# A nanobody against a bacterial CHC2-type zinc finger protein

A tyrosine on one of the target's strands is the landmark of this site, with leucines and a valine nearby and charged and polar residues around them. The target is a bacterial CHC2-type zinc finger domain-containing protein, and the binder is a nanobody. Every structure and binding effect here is computed, not measured.

Target sequence: MARIPEQEIERLKAEVSLQRLVEAKGVTLARQGKDWLGCCPFHADRTPSLVVSPGKNLWYCLGACATGGTVIDWVMKAERVSFRHAVELLRNDAPLTGPVVRQATVPKLAAPVGAGQSDHRRRGRR

Starting nanobody: QVQLQESGGGLVQAGGSLRLSCATSTHISDDYIMAWFRQAPGKEREFVAVLVVSSGITDYANSVKNRFTISRDNAKNTVYLQMNSLKPEDTAVYYCAAGKWRSARLNEEDAANWGQGTQVTVSS

Numbering runs sequentially along each chain, not by an antibody scheme. At the start, the binder's CDR3 rests W101 against the target's landmark Y60 and its neighbors, CDR2 covers target L37, V51 and L62, and CDR1 reaches target K34. Substitutions are always in the binder, and each mutant is built on and compared with the baseline, the best design so far.

## V52→L and D59→Y

In CDR2, V52 leans on target L62, while D59 only grazes target S49 and L62. Given both substitutions, the mutant is expected to surpass the starting design in binding, and it becomes the baseline.

L52 now meets target V51. Y59 hydrogen-bonds to target D45 and lies against T47, S49, L62 and G63, although binder W101 loses target W59. The tyrosine probably helps by covering more surface and offering a hydroxyl to an acid, but this mutant cannot divide the credit.

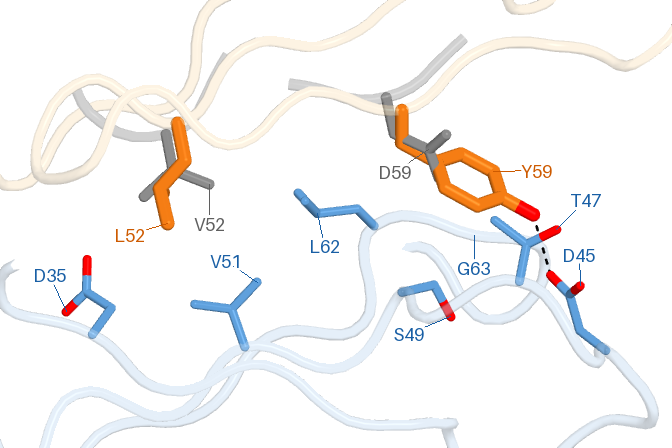
D59→Y and V52→L near target D45, T47, S49, V51 and L62, with old side chains gray, new ones orange and target residues blue. In every panel, a dashed line is a polar contact in that particular model; the text goes by what most predictions agree on, which may be fewer bonds.

## D30→Y

D30 in CDR1 forms salt bridges with target K34 and K56. If it becomes tyrosine, the complex is predicted to form far less readily.

The mutant has no reliable modelled placement. A neutral ring cannot replace the charge pairing with these lysines, which is the likely cost. D30 stays.

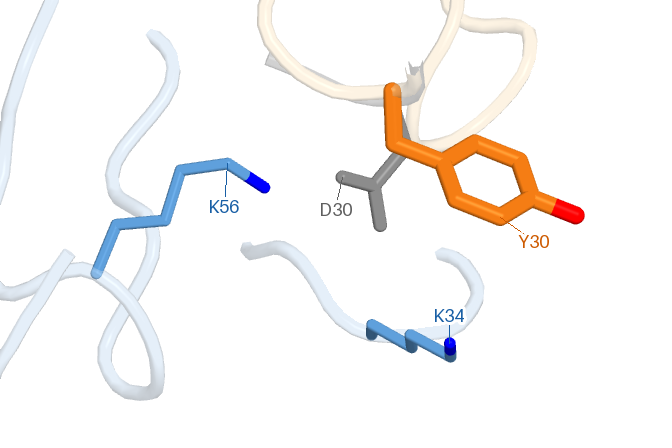
D30→Y beside target K34 and K56.

## E108→W

E108 in CDR3 has no lasting contact with the target. According to the structural model, tryptophan here increases binding, and the baseline takes it on.

W108 makes no lasting contact either, but the binder shifts. Its W101 regains target W59 and its L106 reaches target Y60, while its I33 and A104 let go of Y60 and its R102 loosens from target L58. The benefit seems indirect, perhaps through the shape of CDR3.

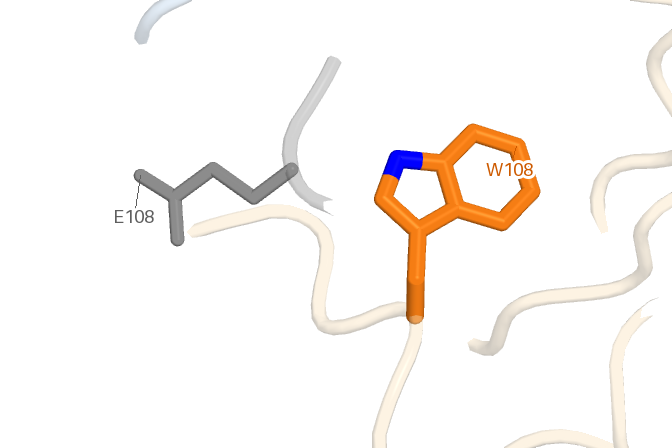
E108→W, with no target residue close enough to draw.

## Y59→D and S103→G

Y59 holds target D45 and the surface around L62, while S103 in CDR3 brushes target L58. Summed up briefly, the prediction for this pair is much worse.

No dependable pose emerges, and the baseline stands. Losing the tyrosine's broad contact is the obvious suspect, though the glycine arrives with it.

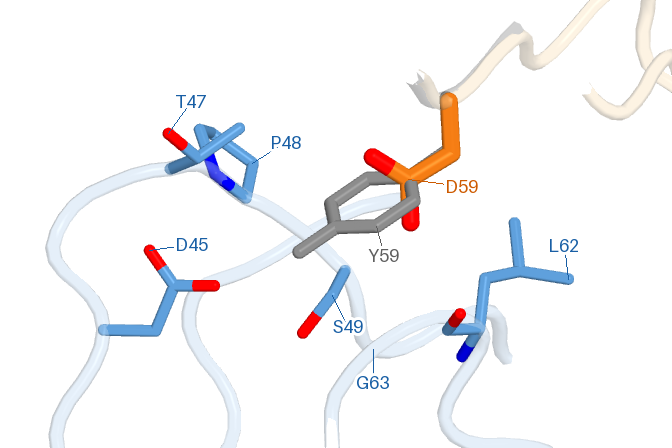
Y59→D among target D45, T47, S49, L62 and G63.

## G99→Q

G99 in CDR3 forms no persistent contact with the target. With glutamine there, the mutant is expected to outdo the baseline in binding, so Q99 is carried forward.

Q99 also stays off the target, but binder A104 now nestles against target G69. Replacing a flexible glycine may steady the loop, though the contacts do not establish this.

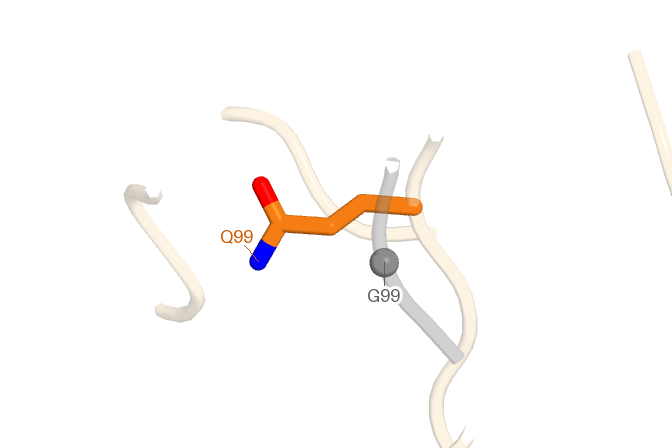
G99→Q, with no target residue within drawing distance.

## L52→V, Y59→D and S103→G

L52 touches target V51 and L62, Y59 bonds to target D45, and S103 skims target L58. If the binder takes all three substitutions, the complex is predicted to form less readily, so none is kept.

V52 and G103 make only glancing contacts, and D59 retains just L62. Hydrogen bonds from binder G56, K65 and A104 to target Q32, T47 and G69, respectively, disappear. The shorter CDR2 side chains probably leave this face poorly covered.

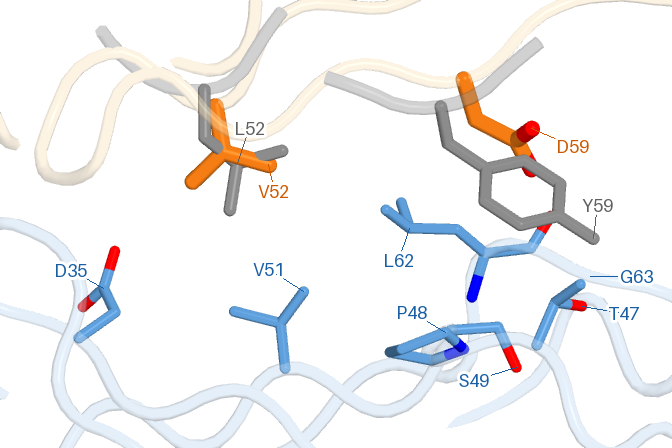
Y59→D and L52→V near target T47, S49, V51 and L62.

## G56→D

G56 in CDR2 hydrogen-bonds through its backbone to target Q32. In the structural model, aspartate leaves binding about the same.

D56 keeps that bond, which needs no particular side chain, and adds nothing. The baseline retains glycine.

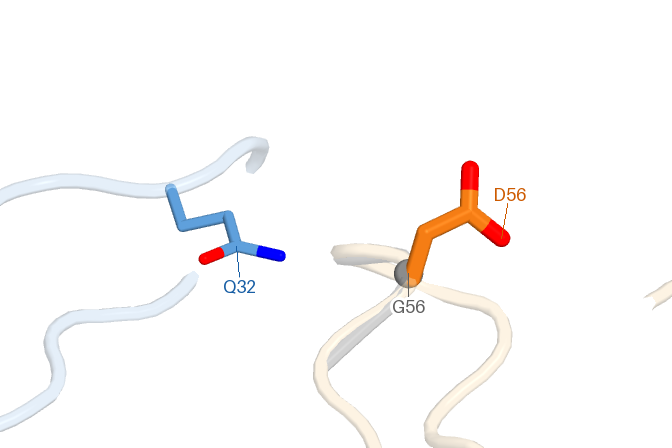
G56→D beside target Q32.

## R102→S, S103→G and R105→Q

In CDR3, R102 and S103 lightly touch target L58, and R105 forms a salt bridge with target D73. In a word, the predicted result is better, and all three substitutions enter the baseline.

S102 and G103 remain marginal to the interface. Q105 gives up the salt bridge but hydrogen-bonds to target T67 and the backbone of G68. A shorter, neutral amide may suit this strand better than arginine, although the mutant does not isolate its effect.

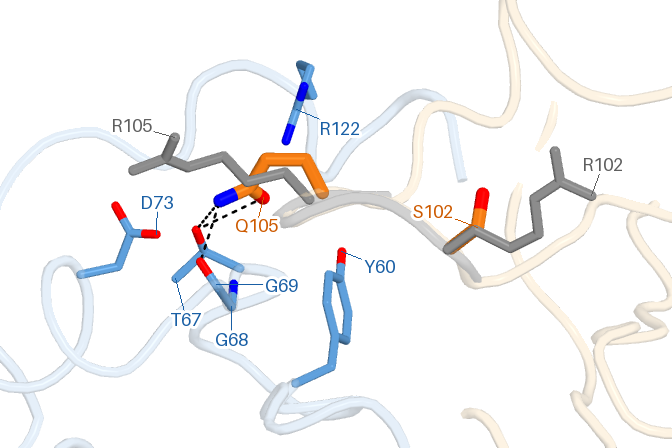
R105→Q and R102→S near target Y60, T67, G68, G69 and D73.

## S55→N

S55 in CDR2 sits against target D35 and hydrogen-bonds to it. Given asparagine, the mutant is expected to fall far short of the baseline in binding.

N55 preserves both interactions, yet neighboring binder S54 loses its backbone bond and side contact with target K34, and binder A104 leaves target G69. The larger side chain may crowd the turn. S55 remains.

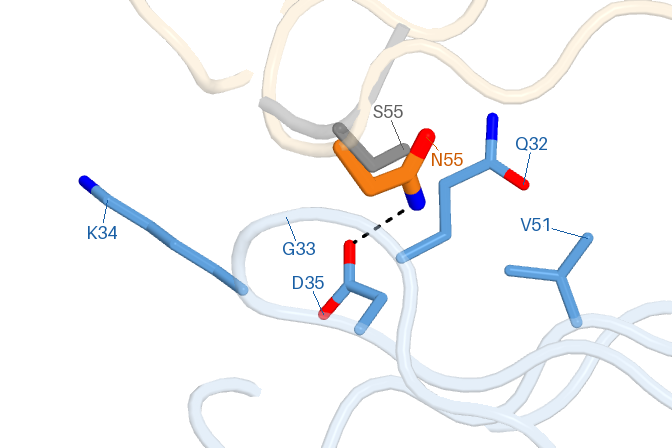
S55→N near target G33, K34 and D35.

## L52→A

L52 lies across target V51 and L62. If it shrinks to alanine, the complex is predicted to form less readily, and leucine is retained.

A52 has no stable contact, and the binder moves. Its I33 and Q99 pick up target Y60 and its W101 reaches target D35, but its S54 and G56 lose target K34 and Q32. A methyl group is probably too small to fill this hydrophobic spot.

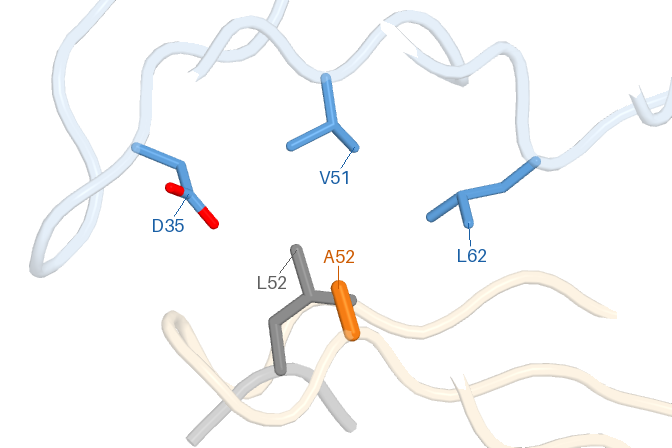
L52→A near target D35, V51 and L62.

## G56→D on the current baseline

G56 still bonds through its backbone to target Q32. According to the model, aspartate again leaves binding essentially unaffected.

The bond survives, so the position seems to tolerate an acid with either version of CDR3. The baseline is unchanged.

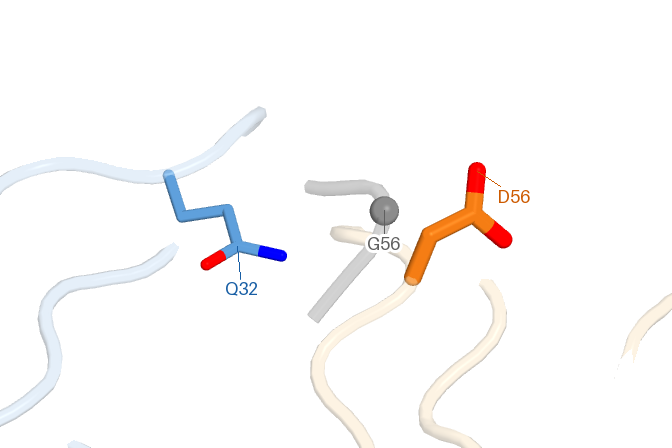
G56→D next to target Q32.

## Y59→D

Y59 bonds to target D45 and covers T47, S49, L62 and G63. The predicted verdict on aspartate alone is far worse, and tyrosine stays.

D59 reaches only L62. Binder D31 gains a contact with target K56, but binder S54 and G56 release target K34 and Q32. This isolates the value of Y59: aspartate lacks the ring's reach and probably faces repulsion from D45.

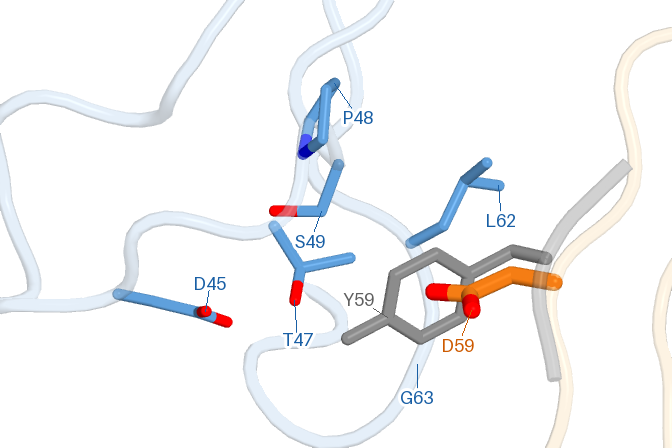
Y59→D among target D45, T47, P48, S49 and L62.

## S55→T

S55 gives its hydroxyl to target D35. With threonine, the mutant is expected to bind far more weakly than the baseline, so serine is kept.

T55 touches D35 without the hydrogen bond. CDR2 loses its links to target K34 and Q32, while binder D31 pairs with target K56. Together with the asparagine result, this suggests there is little room for anything larger than serine.

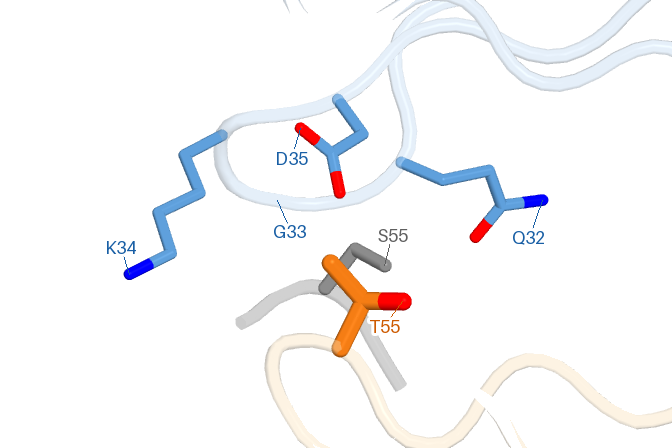
S55→T near target Q32, G33, K34 and D35.

## Y32→D and I57→V

Binder Y32 in CDR1 has no regular target contact, while I57 in CDR2 rests on target Q32, L37 and V51. With both substitutions, the complex is predicted to form much less readily, and neither is adopted.

The binder shifts and V57 trades V51 for target L62, while D32 stays off the target. Again binder D31 pairs with target K56 as CDR2 loses its bonds to K34 and Q32. Valine may underfill the patch, or Y32 may support the binder's own loops.

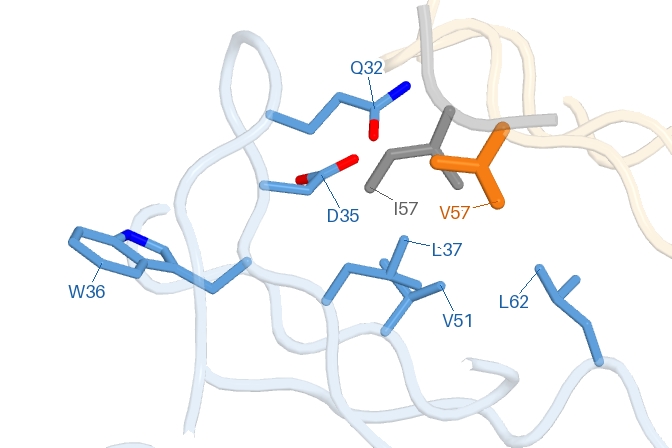
I57→V near target Q32, L37, V51 and L62.

## Y32→D, I57→V and N107→S

I57 spans target Q32, L37 and V51, whereas binder Y32 and N107, the latter in CDR3, make no lasting contacts. The structural model has this trio sharply decreasing binding, so the baseline holds.

V57 keeps only target Q32, S107 grazes target A66, and the same CDR2 bonds break. Serine does not appear to compensate for the other two substitutions.

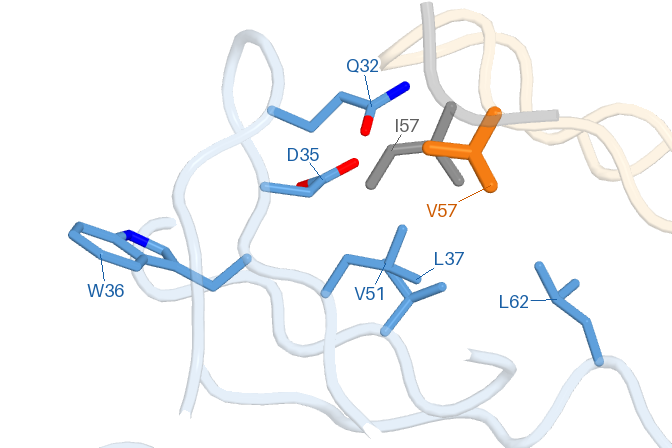
I57→V among target Q32, D35, L37 and V51.

## L52→M

L52 contacts target V51 and L62. In one word, methionine is predicted to be worse, and it is not carried forward.

M52 touches the same residues. Binder D31 pairs with target K56, and binder A104 slips from target G69. The contacts do not clearly explain the decline; leucine's branched shape may simply fit better.

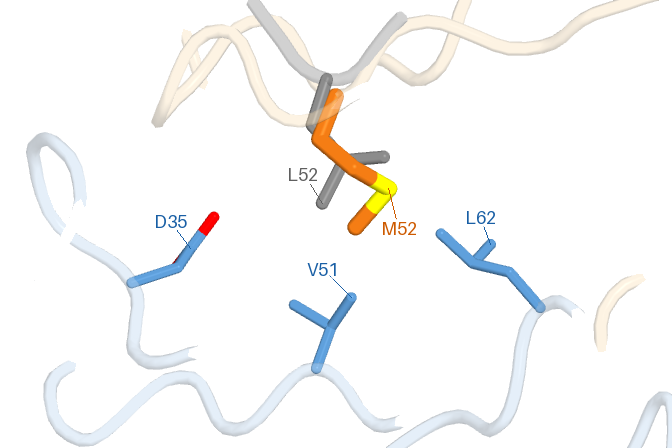
L52→M near target D35, V51 and L62.

## V50→I, Y59→Q and G103→L

V50 in CDR2 touches target L62, Y59 reaches across to target D45, and G103 brushes target L58. Given these substitutions, the mutant is expected to bind far less well than the baseline, which stands.

In a shifted pose, I50 adds target Y60, Q59 keeps only L62, and L103 makes no lasting contact. Binder I33 and A104 also find Y60, but CDR2's bonds to target K34 and Q32 go. The missing tyrosine probably contributes, though it is not isolated here.

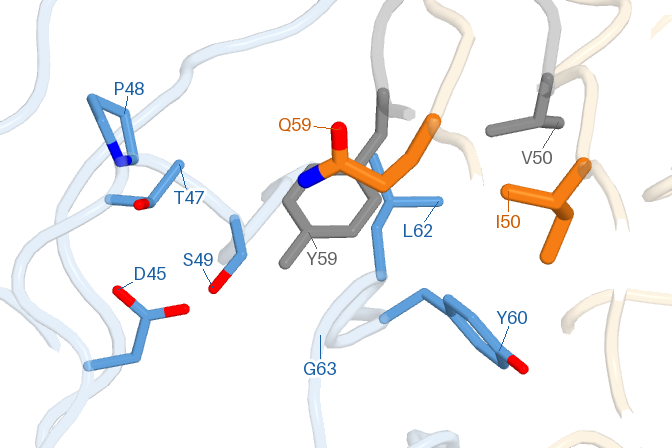
Y59→Q and V50→I near target D45, S49, Y60 and L62.

## S55→H, W101→D and A104→Q

S55 bonds to target D35, W101 spreads over target V51, S53, K56, L58, W59 and Y60, and A104 pairs backbone to backbone with target G69. If all three change, the complex is predicted to form far less readily, and the baseline is kept.

The model finds no convincing pose. Putting a small acid on a largely hydrophobic face is plausibly costly, as is enlarging residue 55, but the effects cannot be separated.

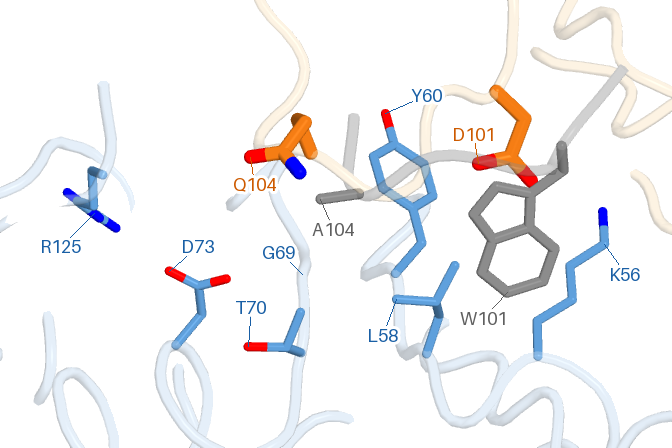
W101→D and A104→Q near target K56, L58, Y60 and G69.

## The best design and what the target favors

The best design carries V52→L, D59→Y, G99→Q, R102→S, S103→G, R105→Q and E108→W. It is predicted to bind far better than the start, with a confidently modelled interface.

Final nanobody: QVQLQESGGGLVQAGGSLRLSCATSTHISDDYIMAWFRQAPGKEREFVAVLLVSSGITYYANSVKNRFTISRDNAKNTVYLQMNSLKPEDTAVYYCAAQKWSGAQLNWEDAANWGQGTQVTVSS

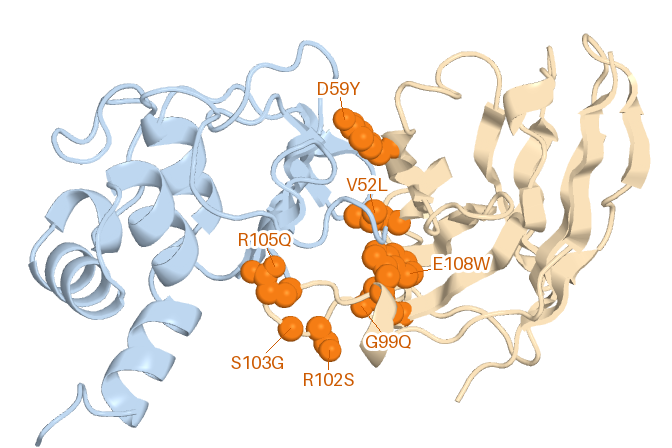
The final complex, with the target pale blue, the binder pale orange and side chains that differ from the start as orange spheres.

In CDR2, the predictions favor tyrosine at 59 to cover the surface around target L62 and bond to D45, leucine at 52 over target V51 and L62, and a small serine at 55 against target D35. In CDR1, they favor an acid at 30 facing target K34. Binder I57 and W101 supply broad hydrophobic contact and look worth keeping, although each is changed only alongside other residues.

In CDR3, the favored design places the A104 backbone and the Q105 amide along target T67 to G69, with L106 on target Y60. Q99 and W108 appear to help without lasting contacts of their own, and position 56 in CDR2 accepts glycine or aspartate.

The predictions argue against aspartate at 59, tyrosine at 30, alanine or methionine at 52, and enlarging residue 55. Many weaker mutants also lose the backbone bonds from binder S54 and G56 to target K34 and Q32, so new contacts elsewhere seem a poor trade for unseating that turn.